Design review of a minibinder against Drosophila acylphosphatase

The binder covered an exposed strand of Drosophila acylphosphatase and part of the neighbouring helix, a surface mixing charged and hydrophobic side chains. All structures and binding effects described here were computed, and none were measured.

Target sequence: MGIPDIRLLVTLDFEVYGHVQGLNLTKDTRDRCTKAGITGWVKNSKQGTIVGKMQGPKEEVDKMITWLSTEGSPGCQIDRCEVRNQGNLSRLDYKDFAIRF

Starting binder, 68 residues: MSEEELKKYPLIVIRKKNGTLIYFDHKTAAPYVREGLENGDEIFFYDANMNLVMRLRRADEEEEEENQ

Co-folded model of the target and the binder:
């Protein structure tokens, strides 16, 4: 029996404010999260924001939140990214990263 | 802190008292930094490599914290 992999997995909810819809941000978020081993979901909200949940290695989640907060997809004008319900996980709750509607 | 000074910190994070973190590019952060300092929030300033380079909180003028 080997020693369990000691990775810090985190979970958080996020909401990105700005001019952020209609610019492929949800697709780019999914693609980047998938490559980074982050699971969860993202969608356009009725309030004009992008909202979702990320779960994965802390370093990769931090990089994703930074990108969402400062850059986003081409054409996005990011005002801010709010993060709530951050915490640690022993296992991921999702098998992939999906766009929800 | 002025908008000019904020250009040195590509990422700024405000931690609200209820635990919410609010992440900003330096371009949009200035009014939120001013409001956060007024409200006693904690403000974290990061460089381009995600290293914490500065932390600000309003110097407490509240009697309870200054009486230690």
């Amino acid at each position: 029996m080997g020693i369990p992999d000691i990775r810090l997995l985190v979970t958080l909810d996020f909401e990105v404010y700005g001019h952020v819809q209609g610019l492929n941000l949800t697709k780019d978020t999914r693609d980047r999260c998938t490559k980074a081993g982050i699971t969860g979901w993202v969608k356009n909200s009725k309030q004009g924001t992008i909202v979702g949940k990320m779960q994965g290695p802390k370093e990769e989640v931090d990089k994703m939140i930074t990108w969402l907060s400062t850059e986003g997809s081409p054409g996005c004008q990011i005002d801010r990214c709010e993060v709530r319900n951050q915490g640690n996980l022993s296992r991921l709750d999702y098998k992939d990263f999906a766009i929800r509607f | 802190m002025s908008e000019e000074e904020l250009k040195k910190y590509p990422l700024i994070v405000i931690r609200k008292k209820n635990g919410t973190l609010i992440y900003f590019d330096h371009k949009t952060a200035a009014p939120y930094v001013r409001e956060g300092l007024e409200n006693g929030d904690e403000i974290f300033f990061y460089d381009a490599n995600m290293n914490l380079v500065m932390r600000l909180r309003r110097a407490d003028e509240e009697e309870e914290e200054e009486n230690q």

The binder's second strand paired with the target's, L21 and Y23 making backbone hydrogen bonds to target V83 and C81. Nearby lay the target strand's charged D79, R80, E82 and R84, and the target helix's I65, T66, S69 and T70. Each candidate added mutations to the baseline, the best binder up to that point.

1. After L11M/Y32V, the binder was predicted to bind far more loosely. L11, in the first strand, had grazed target T66, S69 and T70, while Y32, in the second helix, had brushed target R80. The candidate could not be placed reliably, and neither mutation could be singled out.

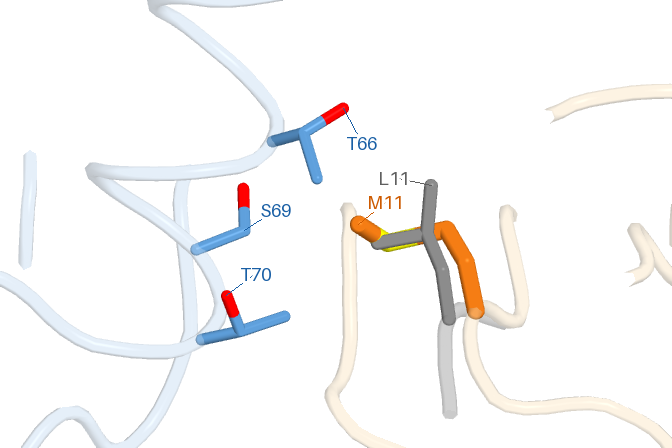
L11M beside target T66, S69 and T70, with the old side chain gray, the new one orange and target residues blue. Here and below, any dashes link polar atoms that lie close in one sampled model; the discussion ignores those that don't recur across predictions.

2. There was reason to expect that L11S/Y23Q/F24Y/D25Y made binding much weaker. Y23 had rested against target I65 and V83, F24 against target R80, and loop residue D25 against target T70. No dependable complex emerged; replacing the ring at 23 with a polar amide may have cost hydrophobic burial.

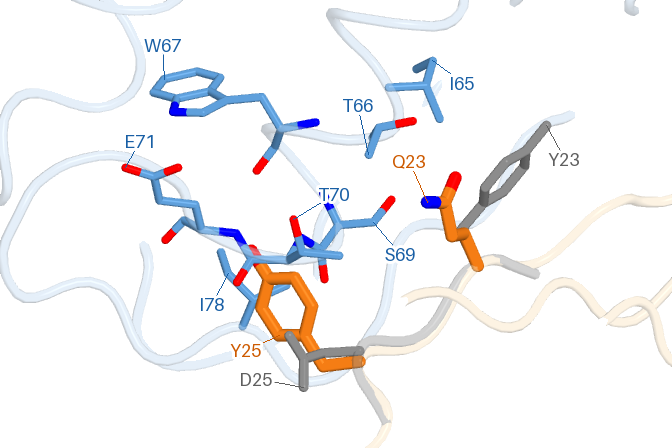
Y23Q and D25Y, laid onto the earlier design's pose, near target I65, T66, S69 and T70.

3. Relative to the baseline, T20F/I22N/Y23L/Y32E made the predicted interaction far weaker. T20 had leaned on target R84, and I22 on target R80 and E82. With both replaced, along with two interface tyrosines, the binder's position became uncertain and the cause stayed unresolved.

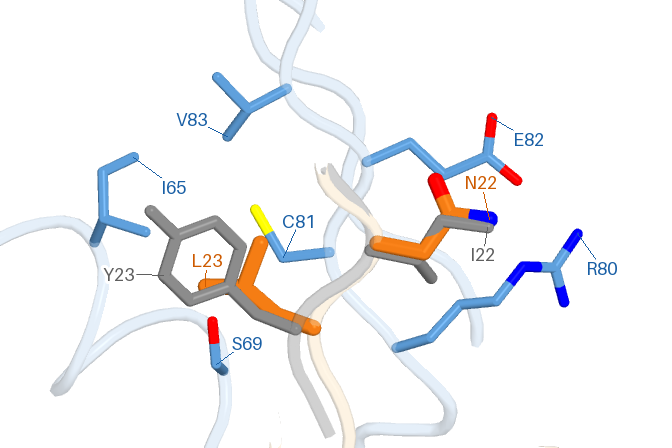
Y23L and I22N, laid onto the earlier design's pose, near target I65, R80, E82 and V83.

4. The L11F candidate was a weaker binder in the prediction. Leucine had only skimmed the target helix, yet with phenylalanine no reliable binding mode was found. Such faint original contacts did not explain the loss.

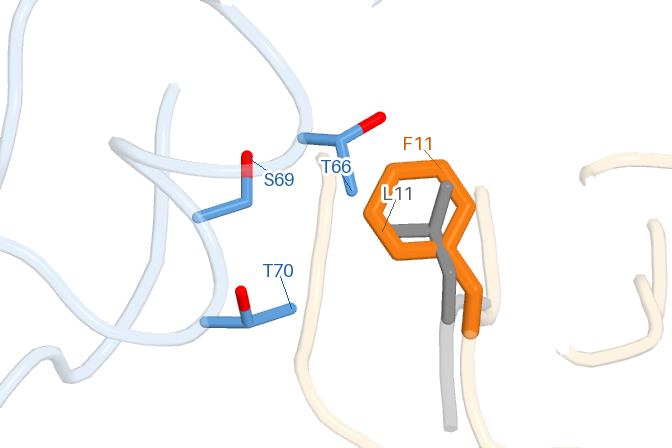
L11F beside target T66, S69 and T70.

5. I22L raised predicted affinity and entered the baseline. Isoleucine had touched target R80 and E82; leucine kept only E82, while neighbouring Y23 gained side-chain packing with target C81. Moving the branch point away from the backbone may have let the paired strands settle together.

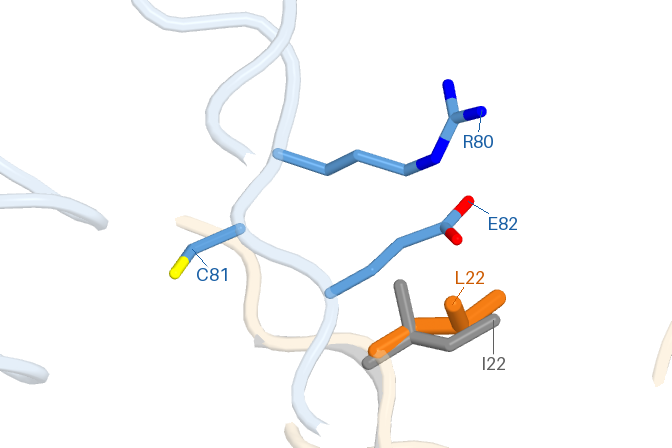
I22L beside target R80, C81 and E82.

6. N18D/D25S seemed to help predicted binding greatly, and both were carried forward. In its loop, N18 had lacked a stable contact, whereas aspartate just reached the oppositely charged target R84. S25 lay against target T70 as D25 had, and Y32 now pressed against target R80. Charge complementarity at 18 or a smaller, neutral residue at 25 could have been responsible.

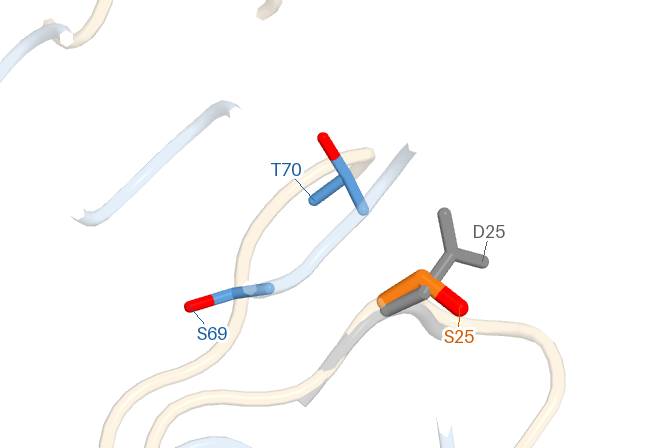
D25S beside target S69 and T70.

7. After T28I, the binder was expected to bind far more loosely. The loop threonine had hydrogen-bonded to the backbone of target D79; isoleucine still touched D79 but had no hydroxyl to offer. Y32 also lost its hydrogen bonds to target D79 and R80 and its packing against R80. L11 gained contact with target T66, and D18 a salt bridge to target R84, without compensating. T28 apparently anchored a polar network that included Y32.

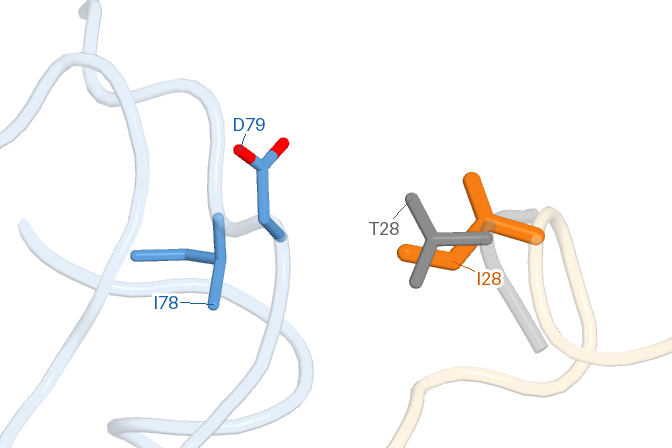
T28I beside target I78 and D79.

8. L11S/Y23E/T28H/M50N was expected to make binding much weaker. Y23 had covered target I65, C81 and V83, T28 had bonded to target D79, and L11 and loop residue M50 had grazed the target helix. No trustworthy arrangement remained. A charge on the hydrophobic patch and the missing threonine hydroxyl were both plausible causes.

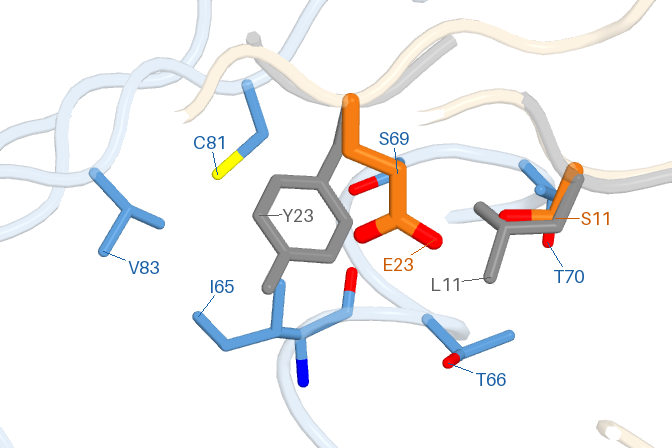
Y23E and L11S, laid onto the earlier design's pose, near target I65, T66, S69, T70, C81 and V83.

9. Relative to the baseline, T20V/L22Q/N49Q/A59G made the modelled interaction stronger, and all four were kept. V20 gave up threonine's hydrogen bond to target R84 but lay against both R84 and target E82. Q22 added a hydrogen bond to E82 while preserving leucine's packing. Loop positions 49 and 59 made no lasting contact before or after, and G19 lost its backbone bond to target Q86. The strand mutations were the likelier contributors, though neither was isolated.

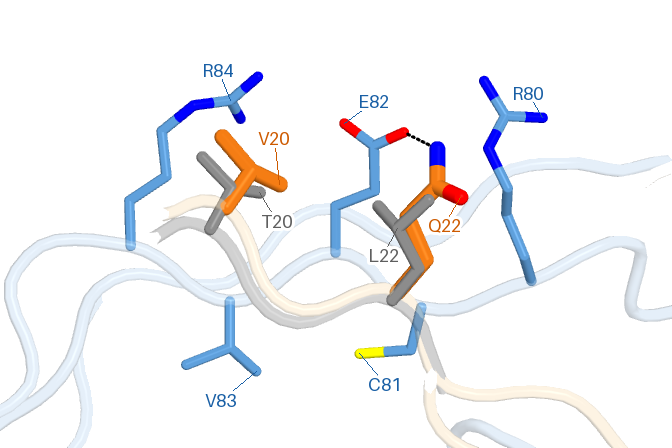
T20V and L22Q along target residues R80 to R84.

10. The L11F/V20I/Q22Y/S25A candidate was computed to be a much weaker binder. F11 settled against target T66, I20 and A25 kept their predecessors' partners, and Y22 retained a hydrogen bond to target E82 while also reaching target R80. The contacts did not account for the drop, although L11F had already been unfavorable alone.

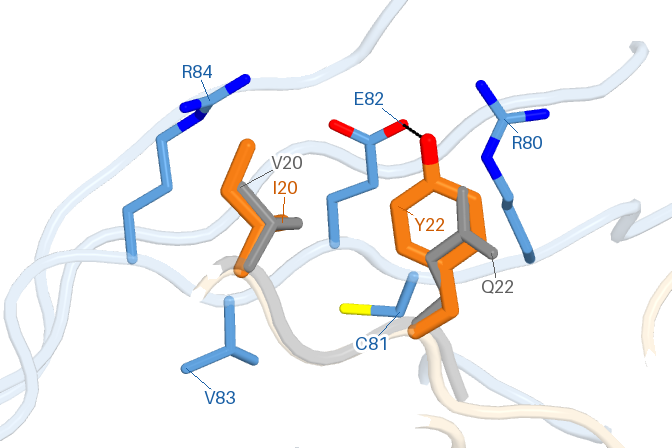
Q22Y and V20I along target residues R80 to R84.

11. R15E/D60E left predicted affinity about level, and the baseline stood. Neither first-strand position 15 nor loop position 60 engaged the target steadily in either form, which probably explained why even a charge reversal was tolerated.

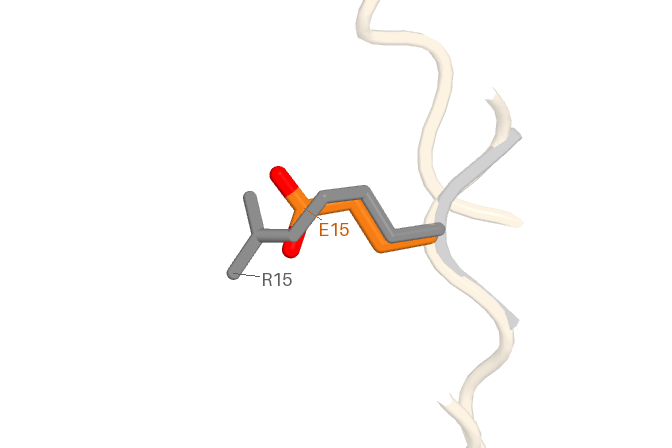
R15E, with no target residue close enough to be drawn.

12. L21N/F24H/S25Y/T28Y seemed to hurt predicted binding severely. The original residues had met target V83, R80, T70 and D79, respectively, but the candidate had no well-defined position on the target. Asparagine is a poor strand former and two tyrosines could have crowded the loop, though these effects could not be separated.

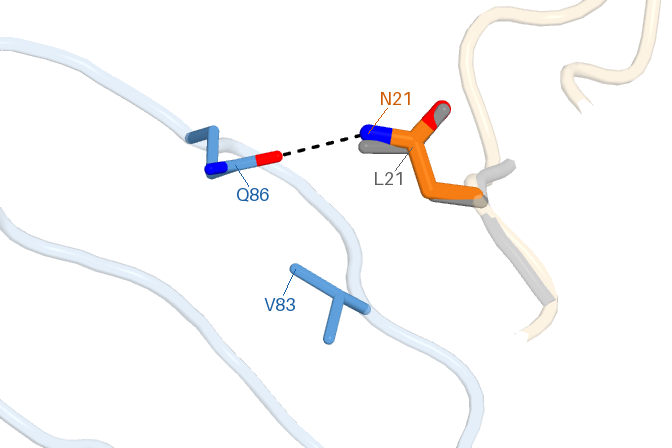
L21N beside target V83 and Q86.

13. After V20T/Q22R/A30K/Y32H, the binder was predicted to bind more loosely. T20 restored the hydrogen bond to target R84. R22 formed a salt bridge with target E82 but brought positive charge close to target R80. Helix position 30 stayed clear of the target, and H32 lost tyrosine's hold on target D79 and R80. Repulsion or that lost hold may have outweighed the new bonds.

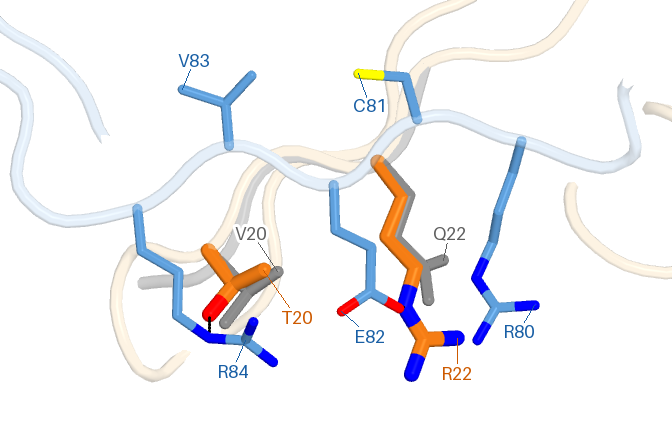
Q22R and V20T along target residues R80 to R84.

14. There was reason to expect that V20A/S25A made binding weaker. A20 still touched target E82 and R84, A25 still touched target T70, and D18 gained a salt bridge to R84. The contacts showed no clear cause; the alanines may simply have covered less surface.

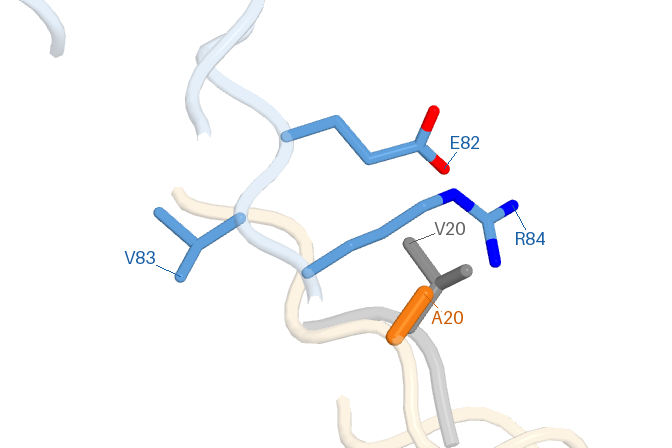
V20A beside target E82, V83 and R84.

15. Relative to the baseline, Y23M/F24V/S25T/Y32H made the predicted interaction far weaker. M23, V24 and T25 kept the same target partners. H32 held a hydrogen bond to target D79 and leaned on target R80, but lost the bond to R80 and the packing against D79. Smaller side chains in place of three large aromatics probably fitted less closely.

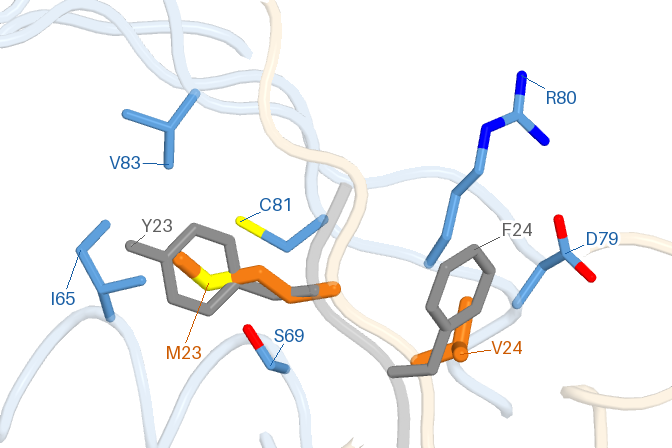
Y23M and F24V near target I65, R80, C81 and V83.

16. The L11Q candidate was predicted to be about as effective a binder as the baseline, and was not adopted. Glutamine replaced leucine's glancing contact with hydrogen bonds to target T66 and S69. These perhaps only repaid the cost of displacing water from polar groups.

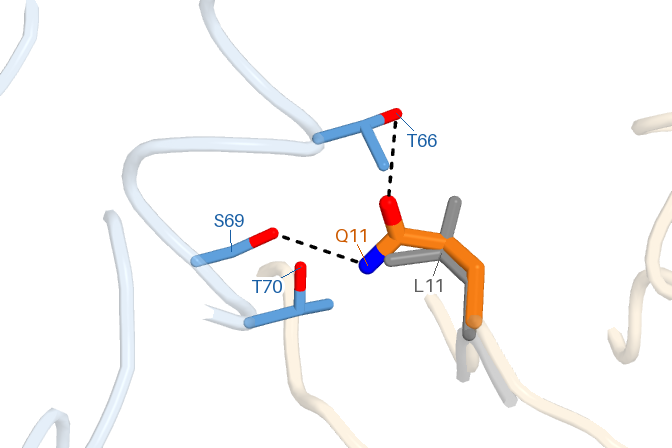
L11Q beside target T66, S69 and T70.

17. G19A/Y32F lowered predicted affinity. A19, on the second strand, grazed target V83 as glycine had. F32 lost the hydrogen bonds to target D79 and R80 and merely brushed R80. This pointed to the tyrosine hydroxyl, although a cost from G19A could not be excluded.

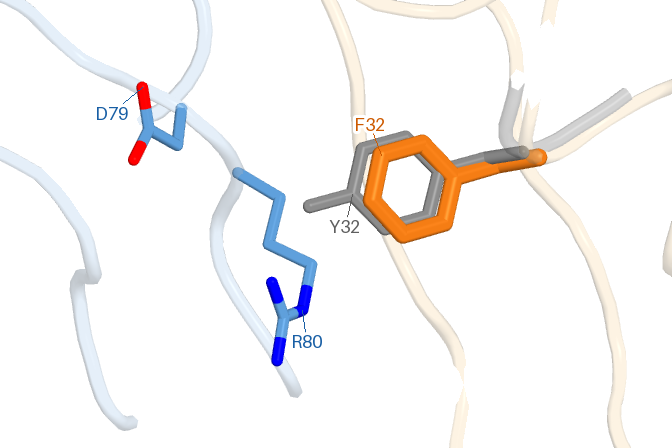
Y32F beside target D79 and R80.

The best design overall was candidate 9, carrying N18D/T20V/I22Q/D25S/N49Q/A59G. It was predicted to bind far better than the starting binder, through a confidently modelled interface.

Final binder: MSEEELKKYPLIVIRKKDGVLQYFSHKTAAPYVREGLENGDEIFFYDAQMNLVMRLRRGDEEEEEENQ

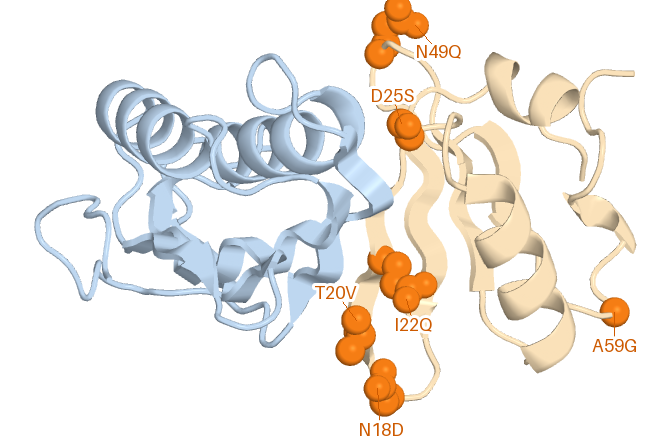
The final complex, with the target pale blue, the binder pale orange and side chains that differ from the start as orange spheres.

The predictions favored a binder that paired through L21 and Y23 with the backbone of target V83 and C81, with Y23 covering the hydrophobic target I65, C81 and V83. Along the target's charged face they favored valine at 20 over E82 and R84, a neutral hydrogen-bonding glutamine at 22 facing E82, and phenylalanine at 24 against R80. Serine at 25 beside target T70 and aspartate at 18 near target R84 were favored as a pair. At target D79 and R80, they favored the hydroxyl-bearing T28 and Y32.

The clearest things to avoid were isoleucine at 28 and phenylalanine at 11, each unfavorable alone. Replacing Y23, F24 or Y32, putting arginine at 22, or using alanine at 20 and 25 also fared poorly, though only in combinations. An added hydrogen bond or salt bridge did not by itself ensure better predicted binding.